Biochemist: The target is a dehydrogenase from Oceanospirillaceae, possibly just one domain, and the binder is a 69-residue minibinder.

Target: MTDFYTYHLNLMKLAYNNLIKQPPFNDPAISADDAEFLEQFEALTKGFEKNETWAYEEGQLILSRLVRAYPHLVHLVARDLFWLFGGDCLHHMADEELERFAELDEARAEAERKGEPFDYLSERTRRFN

Starting binder: MSIIERLEEMAKNEPESDRQPALKIIDLVKERFGDGDADPEEVYEFVKENSHLANSYIFRRLKKAIFSN

Modelled complex:
Amino acid sequence: MTDFYTYHLNLMKLAYNNLIKQPPFNDPAISADDAEFLEQFEALTKGFEKNETWAYEEGQLILSRLVRAYPHLVHLVARDLFWLFGGDCLHHMADEELERFAELDEARAEAERKGEPFDYLSERTRRFN
Amino acid sequence: MSIIERLEEMAKNEPESDRQPALKIIDLVKERFGDGDADPEEVYEFVKENSHLANSYIFRRLKKAIFSN
């Protein structure tokens, strides 16, 4: 069973681990700007792990920067994270995709209201296939 | 119901983890527009300016409450 929090945290960790393997982030002579992006992404993961409210603002900013500055790496970051952080990030998502995420989150919220467990990973897999 | 009443009713029906971010945004709406009715389009534009305070699920719920009849 993978709850909503753990599911998204795992996606953030996966994205970070994949990004550090790619140019320009794998270059020993990494620029200060590129290093700052990685530090911000790592800080986002830690802030989200601690349930810090500032993490949502930071996530929106980081994903916007990814799209503008590193478009060749956008595919390494799950669409779920674009949905999670919202704001301008949603402009990169089709209406059908947005509706599927909204329906999934509505089902998660309903289970939480009832005090029932919700296997977010299983439900996400089922609803997107 | 007034727009504020709709927003507050929506927040009461949300899980605990989602309720606090929703209430924070609703408090900002009340500070900006007062406790009465307001133009739904103006309220929604203001809520979007505060998208950084919560996840997309909550903002979608707020939007539905703002424009509900």
């Amino acid at each position: 069973m993978t709850d909503f929090y753990t599911y998204h945290l795992n996606l953030m960790k996966l994205a970070y681990n994949n990004l550090i393997k790619q140019p320009p982030f794998n270059d020993p002579a990494i620029s200060a700007d590129d290093a700052e992006f990685l530090e911000q992404f790592e800080a986002l993961t830690k802030g989200f792990e601690k349930n810090e409210t500032w993490a949502y603002e930071e996530g929106q900013l980081i994903l916007s920067r990814l799209v503008r500055a590193y478009p060749h790496l956008v595919h390494l970051v799950a669409r779920d994270l674009f949905w999670l952080f919202g704001g301008d990030c949603l402009h990169h998502m089709a209406d059908e995709e947005l509706e599927r995420f909204a329906e999934l989150d509505e089902a998660r919220a309903e289970a939480e209201r009832k005090g029932e467990p919700f296997d977010y990973l299983s439900e996400r897999t089922r609803r997107f296939n | 119901m007034s727009i504020i009443e709709r927003l507050e009713e929506m927040a009461k029906n949300e899980p605990e983890s989602d309720r606090q971010p929703a209430l924070k945004i609703i408090d900002l709406v009340k500070e900006r527009f007062g406790d009465g009715d307001a133009d739904p389009e103006e309220v929604y534009e203001f809520v979007k300016e505060n998208s950084h305070l919560a996840n997309s699920y909550i903002f979608r719920r707020l939007k539905k409450a703002i424009f509900s009849n």

What is the site like?

Structural biologist: It is mostly helical, with the target's hydrophobic Tyr56, Trp83 and Leu84 alongside its charged Glu99, Arg108, Glu112 and Arg113. All structures and binding changes here are computed predictions, not measurements.

Biochemist: After the binder replacements Glu14Gln/His52Leu/Ala54Asn/Arg60Tyr, does binding go down?

Structural biologist: Yes, predicted binding falls sharply. Originally, Glu14 and Arg60 form salt bridges with target Arg113 and Glu99. Removing both charges may matter, but this candidate has no reliable pose.

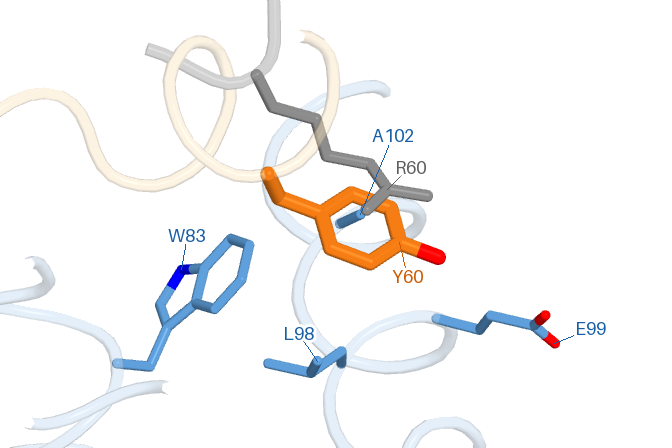
Arg60Tyr near target Trp83 and Glu99, with the old side chain gray, the new orange and target residues blue. These views use one predicted model apiece and draw its polar contacts as dashes; only those that persist from model to model count as bonds in the text.

Biochemist: Glu14Leu/Asp18Met/Asn55Tyr would impair recognition. True?

Structural biologist: True, severely, in the prediction. Greasy side chains replace the acids pairing with target Arg113 and Arg108, and loop residue 55 grows beside target Tyr56. The new contacts are uncertain.

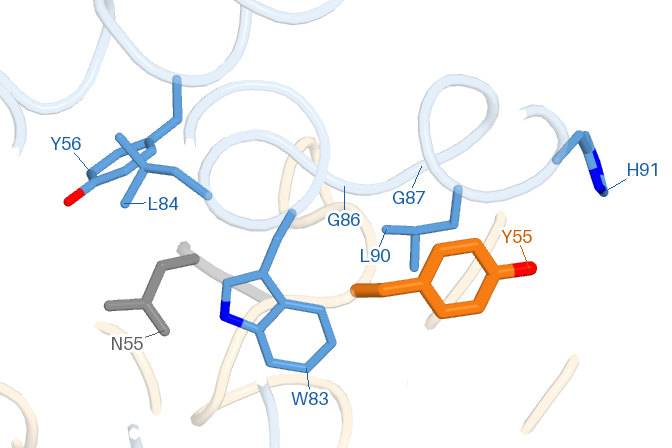
Asn55Tyr, laid onto the earlier pose, near target Tyr56 and Leu84.

Biochemist: If the binder carried Glu14Tyr/Pro15Glu/His52Val, would binding strengthen?

Structural biologist: No, it is expected to weaken greatly. Pro15 originally rests against target Ala109, Glu112 and Arg113, where an acid might be repelled by Glu112, but no dependable pose emerges.

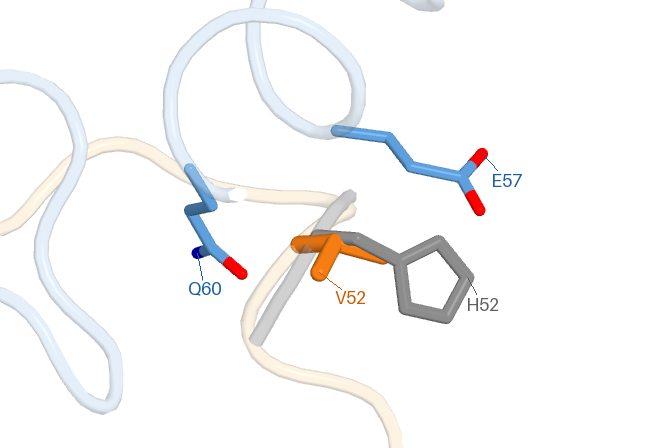
His52Val, laid onto the earlier pose, near target Glu57 and Gln60.

Biochemist: Is binding lower or higher after His52Gln/Tyr57Pro/Arg60Lys?

Structural biologist: Much lower, as modelled, with no trustworthy placement. Tyr57, in the binder's fourth helix, lies against target Asp105, Glu106 and Ala109. Proline removes that aromatic surface and may distort the helix.

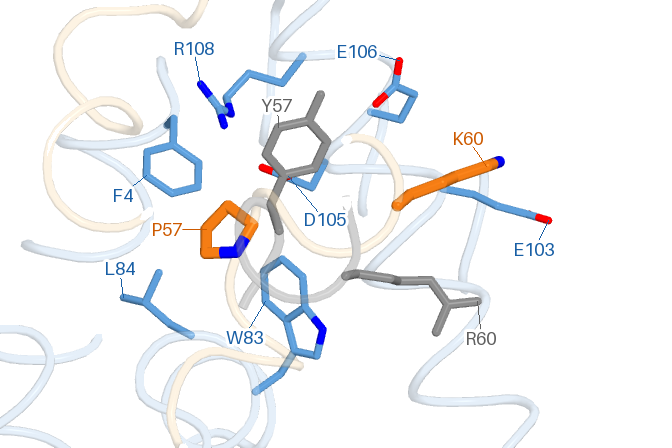
Tyr57Pro/Arg60Lys near target Trp83, Asp105 and Glu106.

Biochemist: Does Tyr44Glu/Ser56Pro/Tyr57Arg reduce binding?

Structural biologist: Yes, it reduces predicted binding, and the pose is uncertain. Ser56 hydrogen-bonds to the target backbone at Trp83, Leu84 and Gly86. Proline lacks both its hydroxyl and its backbone NH, one possible cause.

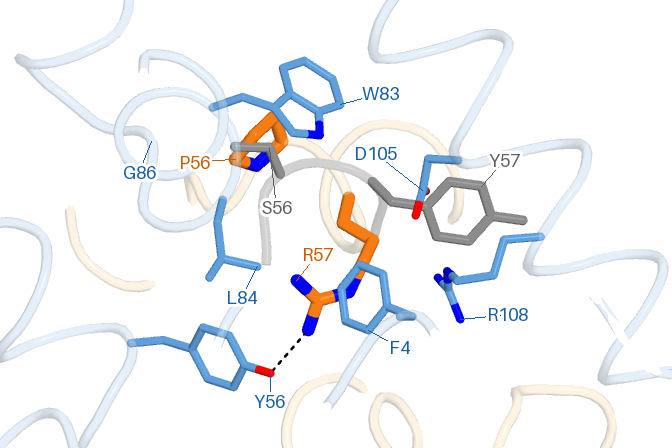
Ser56Pro/Tyr57Arg near target Trp83, Leu84 and Asp105.

Biochemist: After Asn13Ser/Ser51Thr/Tyr57Phe/Arg60Trp, does binding drop?

Structural biologist: Yes, computed binding drops. Phenylalanine cannot make Tyr57's hydrogen bond to target Arg113, nor tryptophan Arg60's salt bridge, though an unresolved pose leaves the cause open. The starting sequence remains the working design.

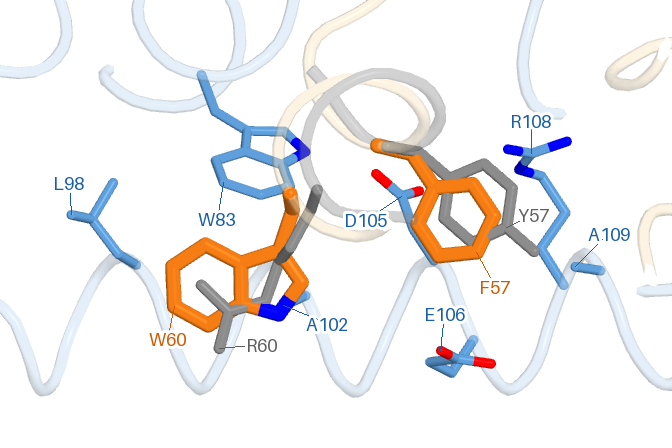
Tyr57Phe/Arg60Trp near target Trp83, Ala102 and Glu106.

Biochemist: Ser56Thr would impair recognition. True?

Structural biologist: Not true; predicted recognition improves, and this becomes the working design. Threonine keeps serine's hydrogen bonds and its packing on target Trp83. Its extra methyl may improve the fit or steady the hydroxyl, although Ser51 loses a backbone bond to target Gln60 and Arg60 leaves target Ala102.

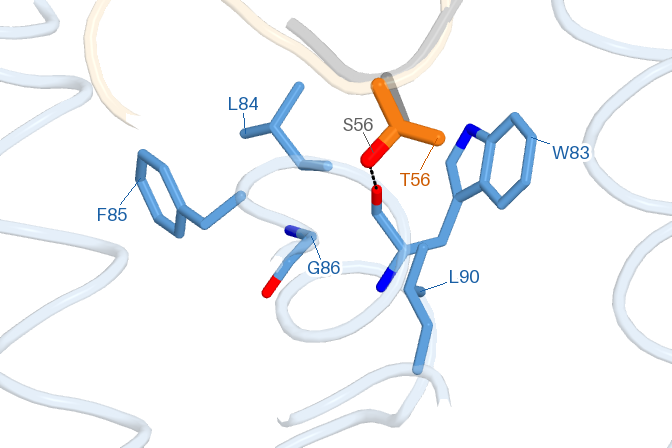
Ser56Thr beside target Trp83, Leu84 and Gly86.

Biochemist: Would Pro15Asn strengthen binding?

Structural biologist: No, it is predicted to weaken it. Asparagine gains a hydrogen bond to target Glu112 but gives up packing on target Ala109 and Arg113. Proline's compact, rigid ring apparently suits this loop better than a flexible polar side chain.

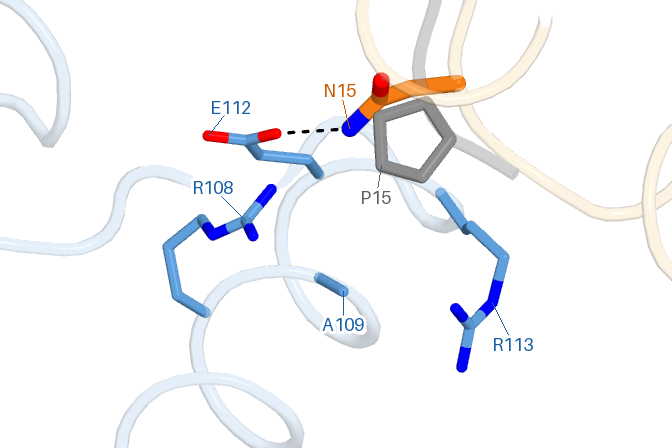
Pro15Asn near target Ala109, Glu112 and Arg113.

Biochemist: Is binding lower or higher with Pro15Gln/Thr56Ile/Arg60Lys?

Structural biologist: Far lower, by prediction, with no credible pose. Pro15's ring goes again, and isoleucine keeps Thr56's branching without the hydroxyl that bonds to the target backbone. Either could contribute, as could shortening Arg60 beside target Trp83.

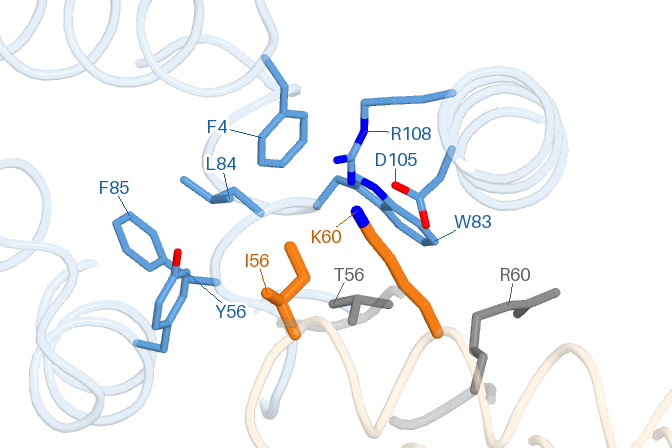
Thr56Ile/Arg60Lys near target Trp83 and Leu84.

Biochemist: Does Gln20Lys/Ala54Gly/Asn55Ser reduce binding?

Structural biologist: No, it increases predicted binding, giving a new working design. Gln20, in the second helix, only grazes target Thr53, whereas lysine hydrogen-bonds to the backbone of target Asn51. The smaller loop residues stay beside target Tyr56 and may settle more easily. Their separate contributions are unknown.

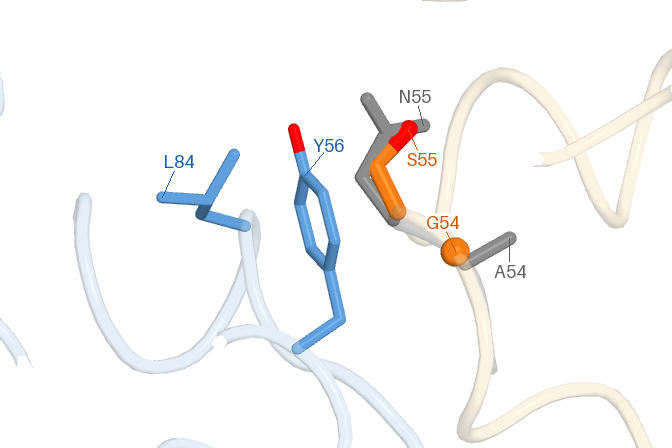
Ala54Gly/Asn55Ser beside target Tyr56 and Leu84.

Biochemist: After Glu5Asp, does binding go down?

Structural biologist: No, it stays about level in the model. Neither acid in this first-helix position makes lasting contact with the target, and the working design keeps glutamate.

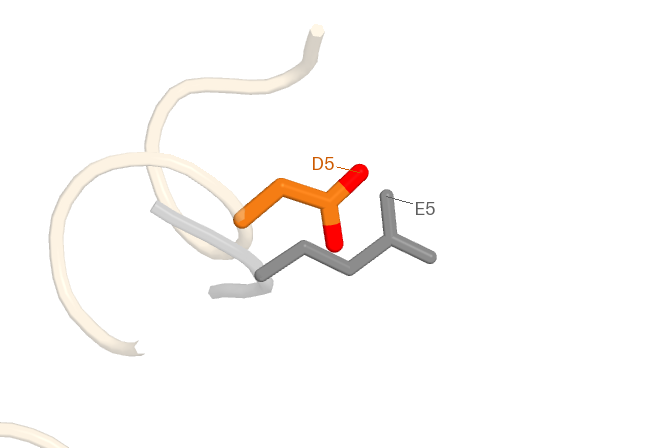
Glu5Asp, with no target residue close enough to draw.

Biochemist: Ser17Leu/Lys20Tyr/Arg60Ile would impair recognition. True?

Structural biologist: True, according to the prediction. Leu17 and Ile60 still touch target Tyr5 and Trp83, respectively, but Tyr20 trades the bond to target Asn51 for packing on target Thr53. Losing polar groups may outweigh a new salt bridge from Lys24 to target Glu57.

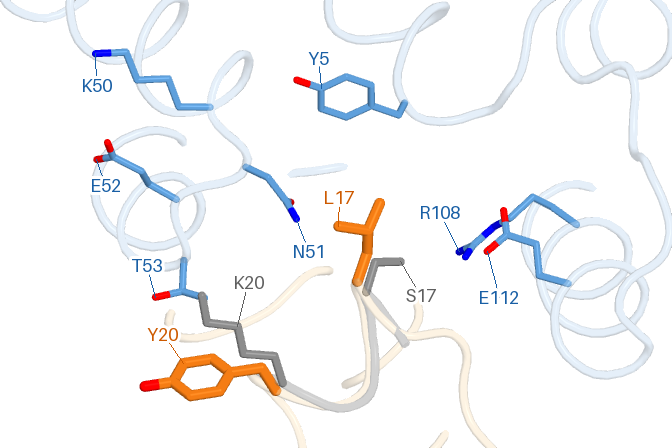
Ser17Leu/Lys20Tyr near target Tyr5, Asn51 and Thr53.

Biochemist: If the binder carried Thr56Tyr, would binding get stronger?

Structural biologist: No, predicted binding weakens drastically. The ring packs on target Trp83, Gly86 and Leu90, and the backbone bond to target Leu84 survives, but the side-chain hydrogen bonds disappear. Tyrosine's hydroxyl presumably sits too far out to replace threonine's.

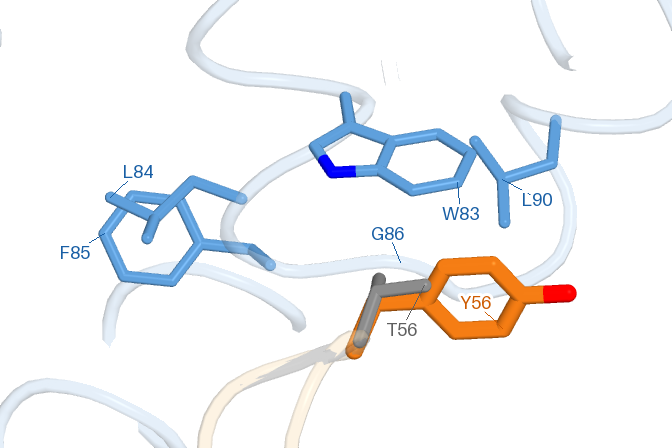
Thr56Tyr against target Trp83, Gly86 and Leu90.

Biochemist: Is binding lower or higher after Lys63Glu?

Structural biologist: Neither; it is computed to be essentially the same. This fourth-helix position has no persistent target contact with either charge. Lysine stays.

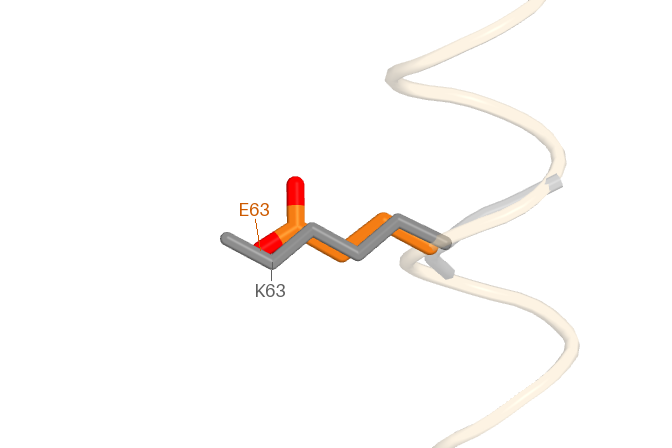
Lys63Glu, with no target residue within drawing range.

Biochemist: Does Asn13Glu/Gly54Val/Ser55Asn/Ile58Leu reduce binding?

Structural biologist: Yes, expected binding declines. The replaced positions keep much the same contacts, and Ser17 even gains a hydrogen bond to target Glu112, so contacts do not explain it. A bulkier loop beside target Tyr56 is one possibility.

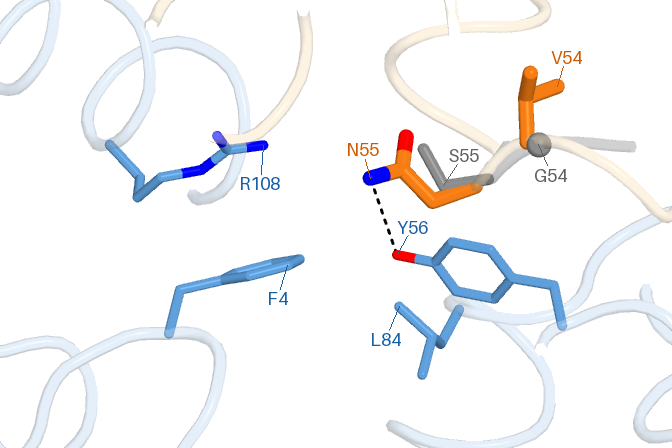
Gly54Val/Ser55Asn near target Tyr56 and Leu84.

Biochemist: After Asp35Glu/Ser51Arg/Leu53Ile/Asn69Arg, does binding fall?

Structural biologist: No, predicted binding rises, and these replacements are kept. Arg51 newly brushes target Gln60 and Leu90, Ile53 grazes target Thr53 and Tyr56 as leucine does, and positions 35 and 69 stay clear. Elsewhere, Asn13, Pro15 and Glu16 gain contacts with target Arg113, Arg108 and Tyr5, respectively, while Glu14 loses its salt bridge and Tyr57 leaves target Ala109. Asp18 also moves away from the like-charged target Glu112. This suggests a shifted fit, attributable to no single replacement.

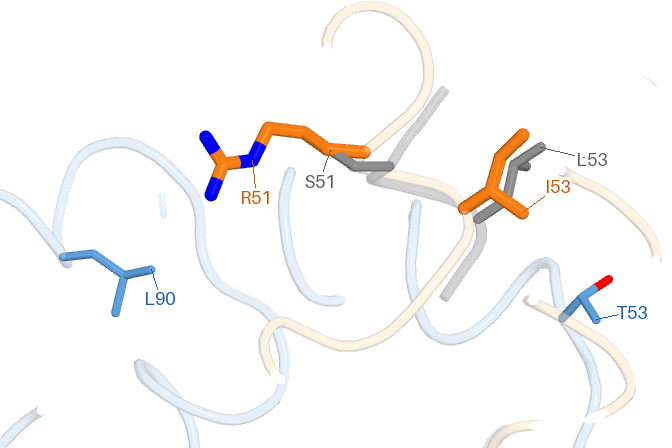
Ser51Arg/Leu53Ile near target Thr53 and Leu90.

Biochemist: Which design is best overall?

Structural biologist: That candidate, which also carries Ser56Thr and Gln20Lys/Ala54Gly/Asn55Ser. Its interface is confidently modelled, and its predicted binding is far better than at the start.

Final binder: MSIIERLEEMAKNEPESDRKPALKIIDLVKERFGEGDADPEEVYEFVKENRHIGSTYIFRRLKKAIFSR

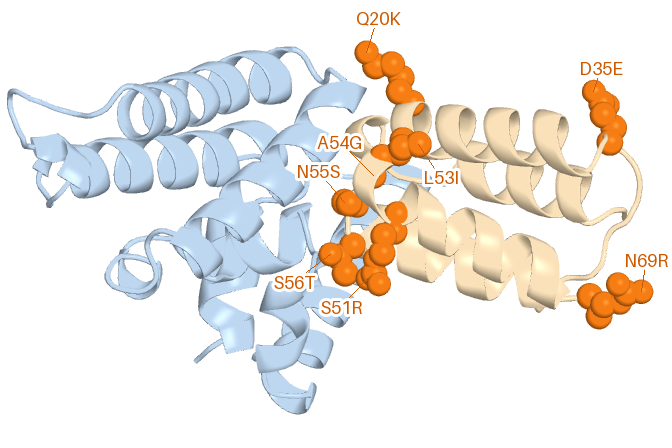
The final complex, target pale blue and binder pale orange, with side chains that differ from the start as orange spheres.

Biochemist: What does this target want from a binder?

Structural biologist: The predictions favor a short hydroxyl side chain at binder position 56, preferably threonine, bonding to the target backbone at Trp83 and Gly86. They also favor proline at 15, against target Arg108 and Ala109.

With less direct evidence, they favor keeping aromatic Tyr57 against target Asp105 and Glu106, Arg60 on target Trp83 and Glu99, and acidic Asp18 paired with target Arg108. Small residues at 54 and 55 appear to suit target Tyr56. Polar Glu16 and Ser17 meet target Tyr5, Lys20 ends up against target Thr53, and His52 contacts target Glu57.

Avoid a bulky ring at 56, a flexible polar residue at 15, and stripping several polar contacts at once. The replacements tried at 5 and 63, away from the interface, make little predicted difference.